# Side-chain substitutions in a minibinder against a glyoxalase-family protein

The site poses a problem of mixed chemistry: a binder must cover hydrophobic side chains on strands and loops while accommodating the histidines, threonines and backbone polar groups among them. The target is an Actinomycetes protein of the glyoxalase/bleomycin resistance protein/dioxygenase superfamily, and the binder is a helical miniprotein of 67 residues.

Target sequence: MTITLNHTVVTAADNAEAARFFATVMDLPYTGPHPHAPHFVPIRVNASLTLDFLTVPHPQGHHLAFDVDTETFNTTIDRLNAHRIPYGSDPAHPDNGRVDHTPPTGGRSLYFSDPSGNLYELISP

Starting design: MKRFESADEAIDYLQKSADVTDEDFLETVKQLFERFPDEMDEDLVYFLRVLAHVEGEPEAYEYLLSQ

All structures here are computed, and each statement about binding is a prediction from a modelled interface, not a measurement.

At the start, binder helix 3 lays Phe47, Val50, Leu51 and Glu55 across the site. Binder Gln15 in helix 1 and Ala18 in the following loop add hydrogen bonds to target Thr55 and His58, respectively. Each candidate makes substitutions in the binder, starting from the best design so far, and is compared with that design.

## 1. Lys16→Trp and Phe47→Leu

Lys16 in helix 1 only grazes target Pro57, whereas Phe47 rests against target His39, Phe40 and Leu54. Predicted binding is reduced, and the starting design stays.

Trp16 reaches target Asp14 and Thr55, but Leu47 retains only target His39, and contacts shift along helix 3. The added tryptophan surface probably fails to make up for the lost phenyl ring.

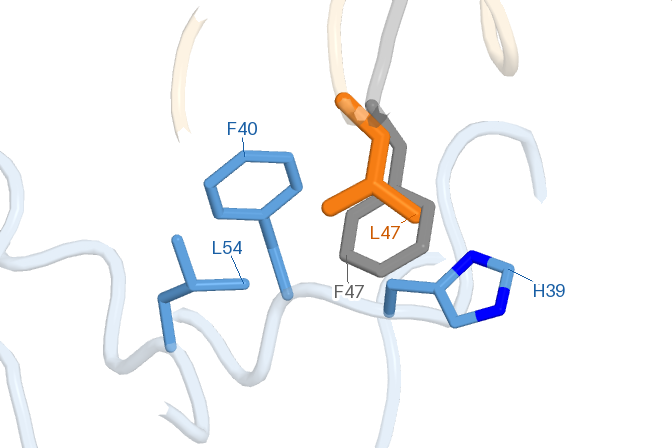
Phe47→Leu, with the old side chain in gray, the new one in orange, and target His39, Phe40 and Leu54 in blue. Only one of the repeated predictions is pictured each time, with dashes for its possible hydrogen bonds; the text follows the consensus of the predictions, so the two can differ.

## 2. Phe47→Leu and Leu51→Thr

This candidate pairs the same replacement of Phe47 with a change one turn along the helix, where Leu51 covers target Val56. The pair greatly reduces predicted binding and is dropped.

Leu47 again meets only target His39, and Thr51 merely brushes target Leu54. Although binder Val54 picks up target Val56 and Gln60, two smaller side chains likely leave the hydrophobic center underfilled.

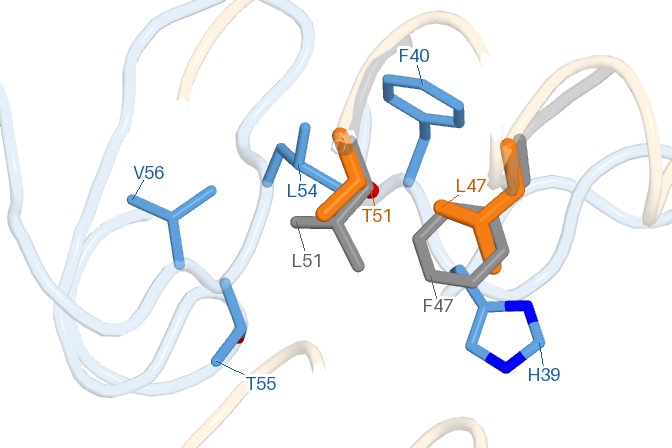
Phe47→Leu and Leu51→Thr beside target His39, Phe40, Leu54 and Val56.

## 3. Phe47→Trp and Glu55→Tyr

Phe47 spans target His39, Phe40 and Leu54, while Glu55 lies against target Pro57 and hydrogen-bonds to His58. With both replaced, predicted binding is sharply reduced, so neither substitution is kept.

The binder can no longer be placed reliably. Crowding by the larger rings and loss of the carboxylate are both plausible causes.

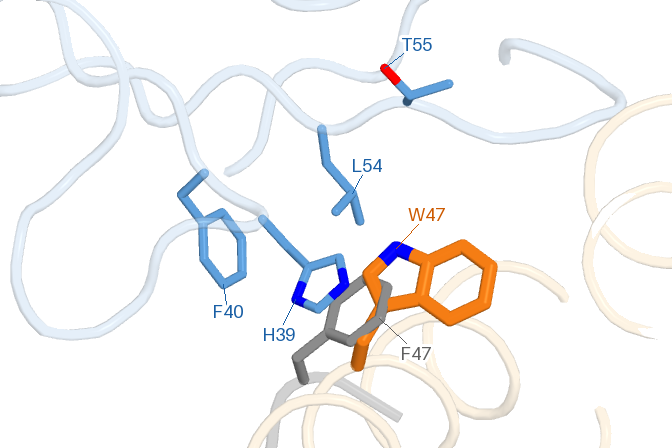
Phe47→Trp with target His39, Phe40, Leu54 and Thr55.

## 4. Lys16→Phe and Glu55→Asp

Lys16 has marginal contact with target Pro57, and Glu55 engages both that proline and target His58. Predicted binding is greatly reduced, leaving the starting design in place.

No dependable arrangement of the complex emerges. Aspartate keeps the charge but is one methylene shorter, so reach may matter, although Phe16 could also contribute.

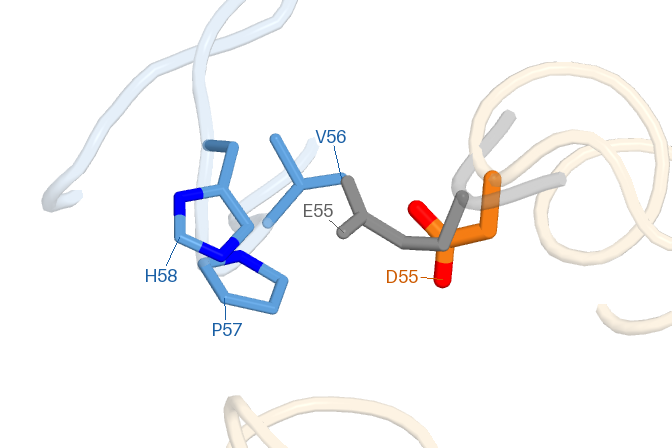
Glu55→Asp near target Val56, Pro57 and His58.

## 5. Asp43→Ser and Leu44→Asp

Early in helix 3, Asp43 lightly touches target His36, and Leu44 lightly touches target His39. Predicted binding is improved, and this candidate becomes the best design so far.

Asp44 forms a hydrogen bond to target His39, while Ser43 skims the target loop from His36 to His39. Giving the imidazole a partner is a likely benefit, but its effect cannot be separated from that of the serine.

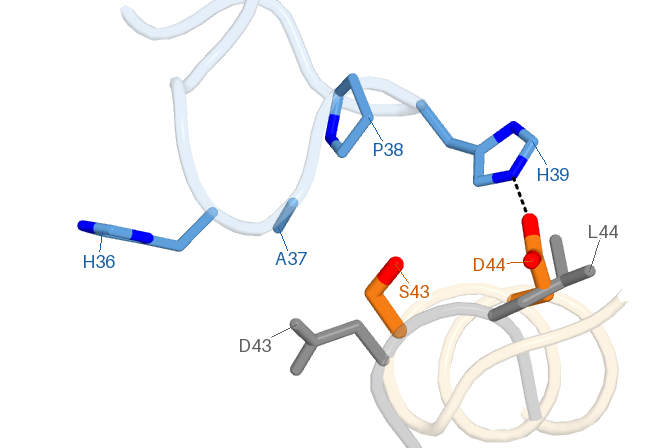
Asp43→Ser and Leu44→Asp along target His36, Ala37, Pro38 and His39.

## 6. Ala18→Glu, Asp44→Phe, Val54→Met and Glu55→Asp

The Ala18 backbone and Glu55 both hydrogen-bond to target His58, and Asp44 to target His39. Val54 in helix 3 sits loosely by target Thr11, Val56 and Gln60. The combination strongly reduces predicted binding and is discarded.

Glu18 keeps the backbone bond, Phe44 leans on target His39, and Met54 reaches target Val9 and Thr11. However, Asp55 loses target His58 and binder Leu51 loses target Val56, which may outweigh the added packing.

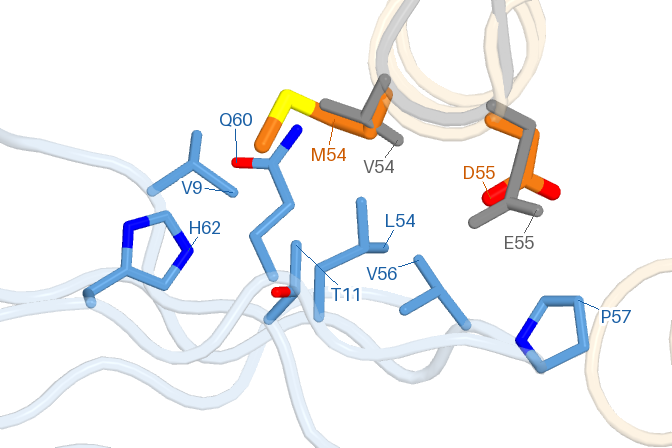
Val54→Met and Glu55→Asp among target Val9, Thr11, Val56, Pro57 and Gln60.

## 7. Asp8→Glu, Asp44→Asn, Glu55→Met and Ser66→Asn

Asp8 in helix 1 and Ser66 in helix 4 have no lasting target contact, while Asp44 and Glu55 hydrogen-bond to target His39 and His58, respectively. Predicted binding is reduced, and the set is not retained.

Glu8 and Asn66 remain outside the interface, and Asn44 preserves its bond. Met55 touches target Pro57 without bonding to His58, and binder Leu51 leaves target Val56. These losses are the likeliest explanation.

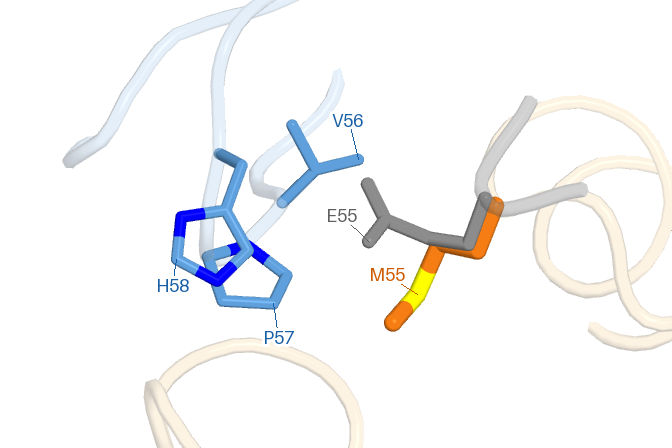
Glu55→Met beside target Val56, Pro57 and His58.

## 8. Asp44→Ala and Phe47→Leu

Both original residues engage target His39, Asp44 through a hydrogen bond and Phe47 through packing that extends to target Leu54. Replacing them reduces predicted binding, so both are restored.

Ala44 makes no persistent contact, and Leu47 reaches only the histidine. The candidate probably pays for giving up a polar contact and hydrophobic coverage together.

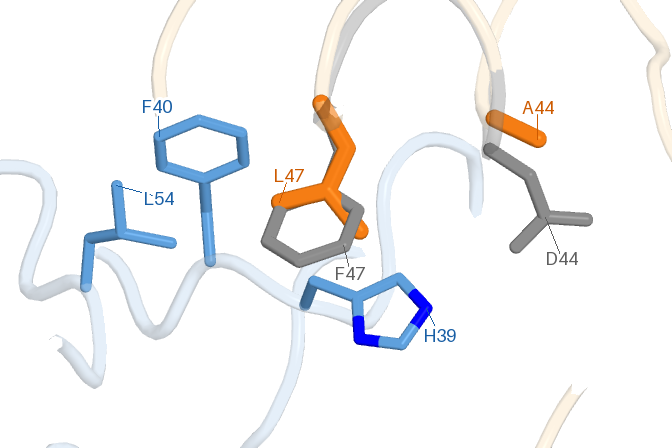
Phe47→Leu and Asp44→Ala facing target His39, Phe40 and Leu54.

## 9. Ile11→Val and Ser17→Asp

Ile11 in helix 1 lies against target His39, and loop residue Ser17 grazes target Pro57. Here predicted binding is improved, and both substitutions are carried forward.

Val11 has only faint contact with the histidine, and Asp17 remains peripheral. Binder Ala18 now packs against target His58, which may reflect a better-seated loop, but the contacts do not clearly explain the gain.

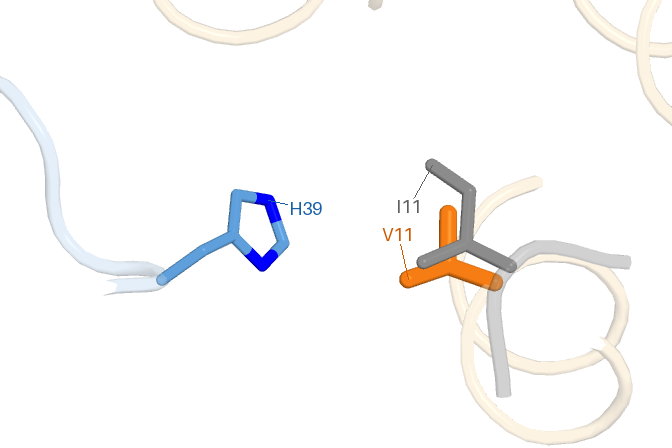
Ile11→Val next to target His39.

## 10. Tyr46→Phe and Phe47→Trp

In helix 3, Tyr46 contacts target Phe40, and Phe47 contacts target His39 and Leu54. Predicted binding is markedly reduced, and the candidate is set aside.

Its position on the target is uncertain. As in candidate 3, tryptophan may be too bulky at position 47, though removal of the tyrosine hydroxyl could matter too.

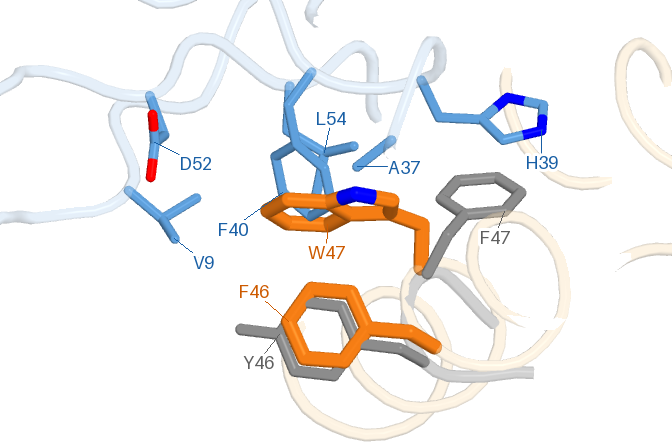
Phe47→Trp and Tyr46→Phe, superimposed on the earlier design's pose, with target His39, Phe40, Asp52 and Leu54.

## 11. Asp17→Asn and Val50→Glu

Asp17 sits at the edge of target Pro57, and Val50 rests on target Phe40. These substitutions reduce predicted binding and are not adopted.

Asn17 stays marginal, while Glu50 keeps target Phe40 and adds Val9. Placing a carboxylate against nonpolar side chains likely costs more in lost hydration than the extra contact returns.

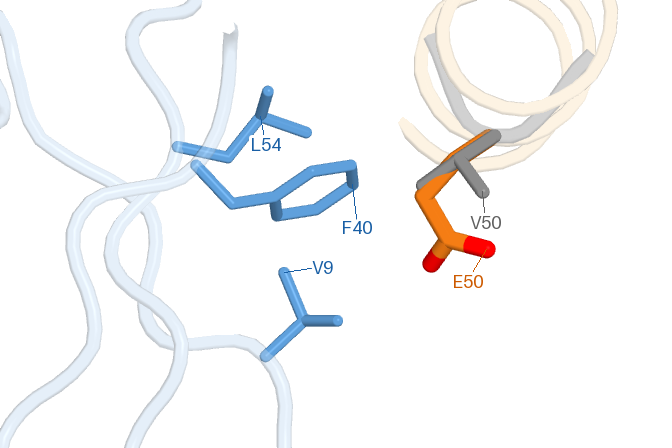
Val50→Glu with target Val9, Phe40 and Leu54.

## 12. Lys16→Arg, Asp44→Phe, His53→Gln and Val54→Ile

Lys16 brushes target Thr55 and Pro57, and Asp44 hydrogen-bonds to target His39. Further along helix 3, His53 has no stable contact, and Val54 loosely borders target Thr11, Val56 and Gln60. Predicted binding is improved, making this the best design so far.

Arg16, Phe44 and Ile54 settle against target Thr55, His39 and Thr11, respectively, while Gln53 stays free. Binder Ser43 gains a hydrogen bond to the backbone of target His36. Broader packing plausibly helps, with no single substitution isolated. Phe44 also appears in candidate 6, suggesting that the reduction there depends on its companions.

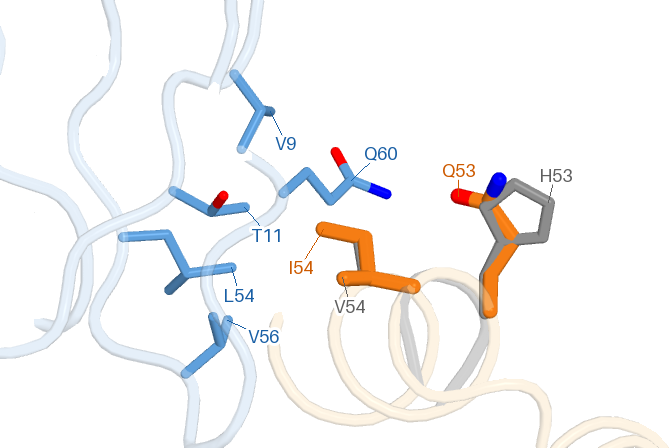
Val54→Ile and His53→Gln near target Val9, Thr11, Val56 and Gln60.

## 13. Tyr46→Phe and Leu51→Gln

Tyr46 and Leu51 cover target Phe40 and Val56, respectively. A large reduction in predicted binding follows, and the pair is rejected.

The modelled complex is too uncertain to assign contacts. A polar amide probably suits the valine surface poorly, but Tyr46→Phe, shared with candidate 10, may also be responsible.

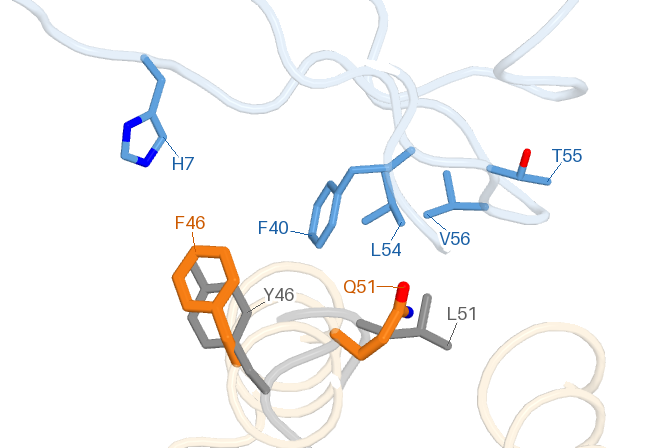
Leu51→Gln and Tyr46→Phe opposite target Phe40, Leu54 and Val56.

## 14. Ala18→Ile, Phe44→Tyr, Phe47→Ala and Leu51→Lys

Ala18 engages target His58, both phenylalanines meet target His39, Phe47 also reaches target Leu54, and Leu51 covers target Val56. Predicted binding is greatly reduced, and nothing is carried forward.

The binder finds no well-defined placement. Removing the central ring while putting a charge beside the target valine likely disrupts the hydrophobic patch.

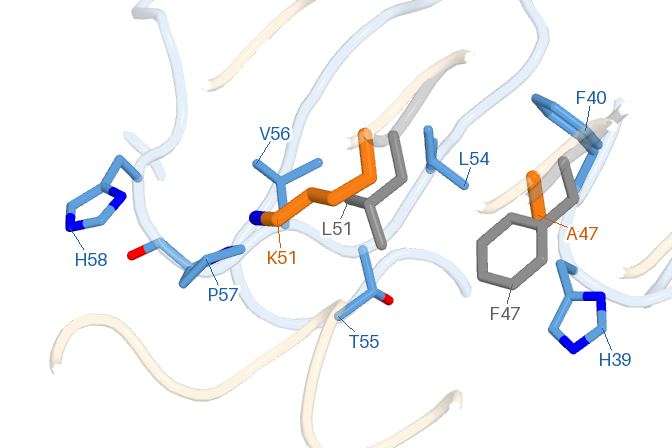
Phe47→Ala and Leu51→Lys, overlaid on the earlier design's pose, with target His39, Phe40, Leu54 and Val56.

## 15. Gln15→His, Phe44→Ile, Phe47→Tyr and Ile54→His

Gln15 hydrogen-bonds to the backbone of target Thr55, the two phenylalanines share target His39, and Ile54 contacts target Thr11. Together the substitutions sharply reduce predicted binding and are discarded.

Without a trustworthy model of the complex, the cause is unresolved. Tyr47 and His54 add polar groups at packing positions, and His15 may not reproduce the glutamine's bonding geometry.

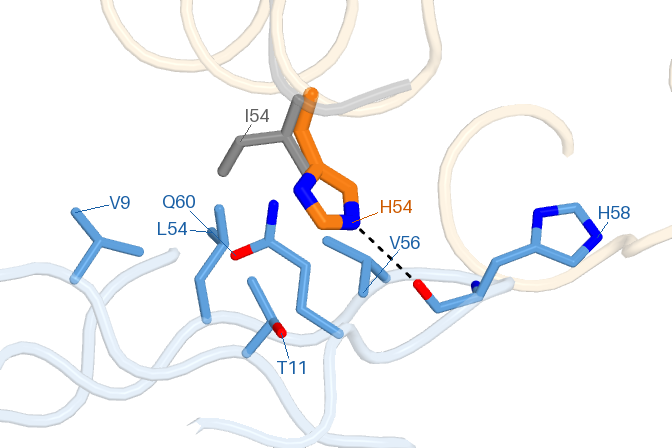
Ile54→His among target Val9, Thr11, Val56 and Gln60.

## 16. Ala18→Ile and Glu55→Ser

Ala18 and Glu55 both hydrogen-bond to target His58, and Glu55 also lies against target Pro57. Predicted binding is strongly reduced, so the best design so far stands.

Ile18 keeps the backbone bond and contacts both target residues, but Ser55 reaches neither, and binder Leu51 loses target Val56. The pattern resembles candidates 6 and 7, suggesting that glutamate helps hold this end of helix 3 on the target.

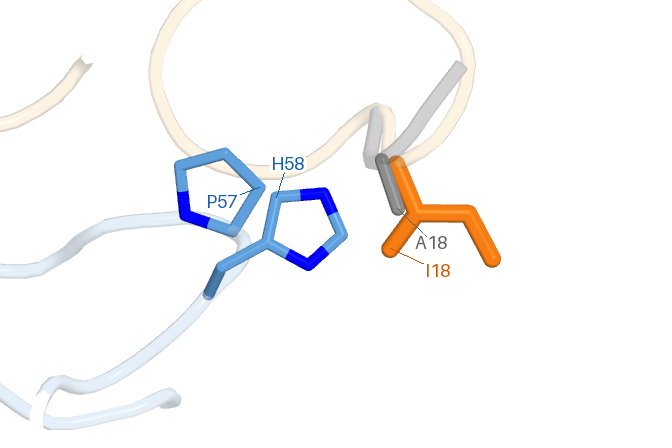
Ala18→Ile beside target Pro57 and His58.

## 17. Val11→Phe and Gln15→Glu

Val11 scarcely meets target His39, while Gln15 lies against target Thr55 and hydrogen-bonds to its backbone. The candidate shows greatly reduced predicted binding and is dropped.

Phe11 gains packing with the histidine, and Glu15 stays against the threonine but loses the hydrogen bond. Unlike an amide, a carboxylate cannot donate to a backbone carbonyl, which may explain the result. Added bulk at position 11 could also contribute.

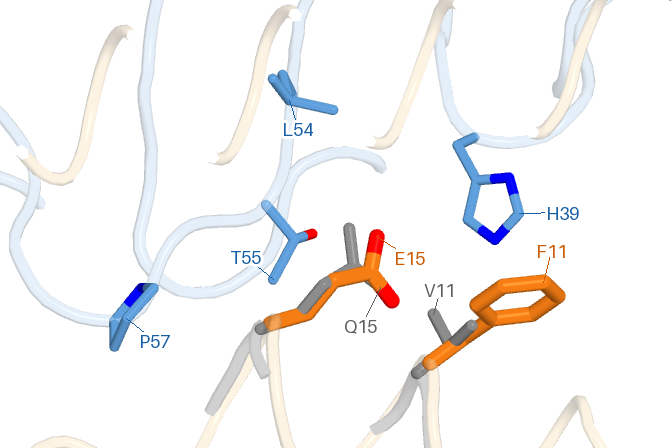
Gln15→Glu and Val11→Phe with target His39, Leu54, Thr55 and Pro57.

## 18. Leu51→Trp and Glu55→Leu

Leu51 covers target Val56, and Glu55 engages target Pro57 and His58. Changing both greatly reduces predicted binding, and neither substitution is kept.

No reliable binding geometry is predicted. The indole may overfill the space at position 51, while leucine at position 55 offers no side-chain hydrogen bond.

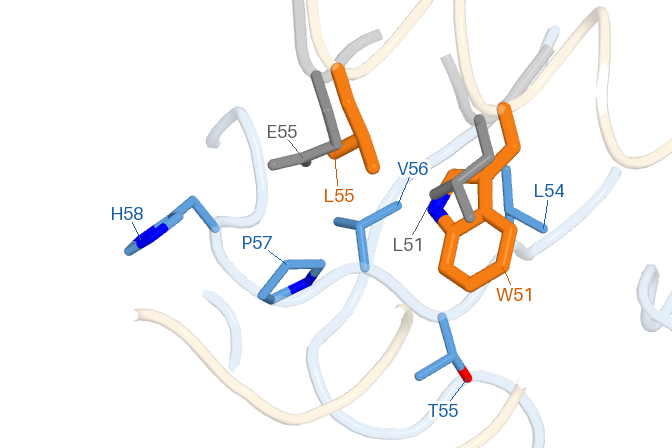
Glu55→Leu and Leu51→Trp along target Leu54, Val56, Pro57 and His58.

## The final design and what the target favors

Candidate 12 is the best design overall, with a confidently modelled interface and greatly improved predicted binding relative to the start. It carries Ile11→Val, Lys16→Arg, Ser17→Asp, Asp43→Ser, Leu44→Phe (by way of aspartate), His53→Gln and Val54→Ile.

Final design: MKRFESADEAVDYLQRDADVTDEDFLETVKQLFERFPDEMDESFVYFLRVLAQIEGEPEAYEYLLSQ

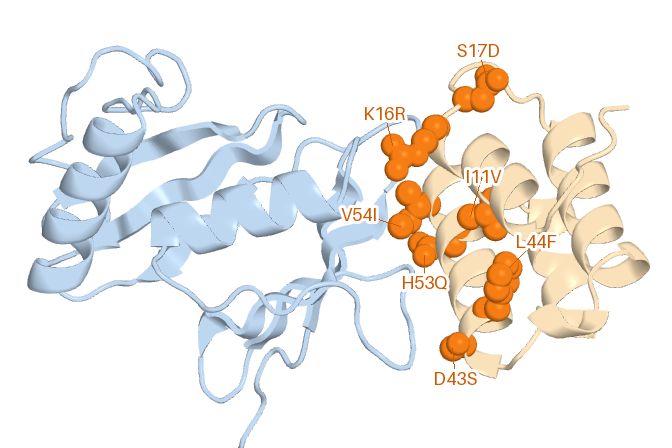
The final complex, with the target in pale blue, the binder in pale orange and side chains that differ from the start as orange spheres.

The predictions favor a closely fitted hydrophobic face on binder helix 3: Phe47 against target His39 and Leu54, Tyr46 and Val50 against target Phe40, Leu51 against target Val56, and Ile54 against target Thr11.

Around this face, they favor specific hydrogen bonds. Binder Gln15 offers an amide to the backbone of target Thr55, while the long carboxylate of Glu55 and the backbone of Ala18 hold target His58. The small, polar Ser43 meets the backbone of target His36. Binder position 44 is more permissive, since both aspartate and phenylalanine engage target His39 in candidates with improved predicted binding.

Because substitutions always come in groups, preferences at single positions remain inferences. Within that limit, the predictions favor keeping Phe47, Leu51 and Glu55 and varying the periphery. They disfavor shrinking or enlarging the central hydrophobic residues, putting polar or charged groups against the nonpolar patch, and trading the hydrogen bonds of Gln15 or Glu55 for extra packing.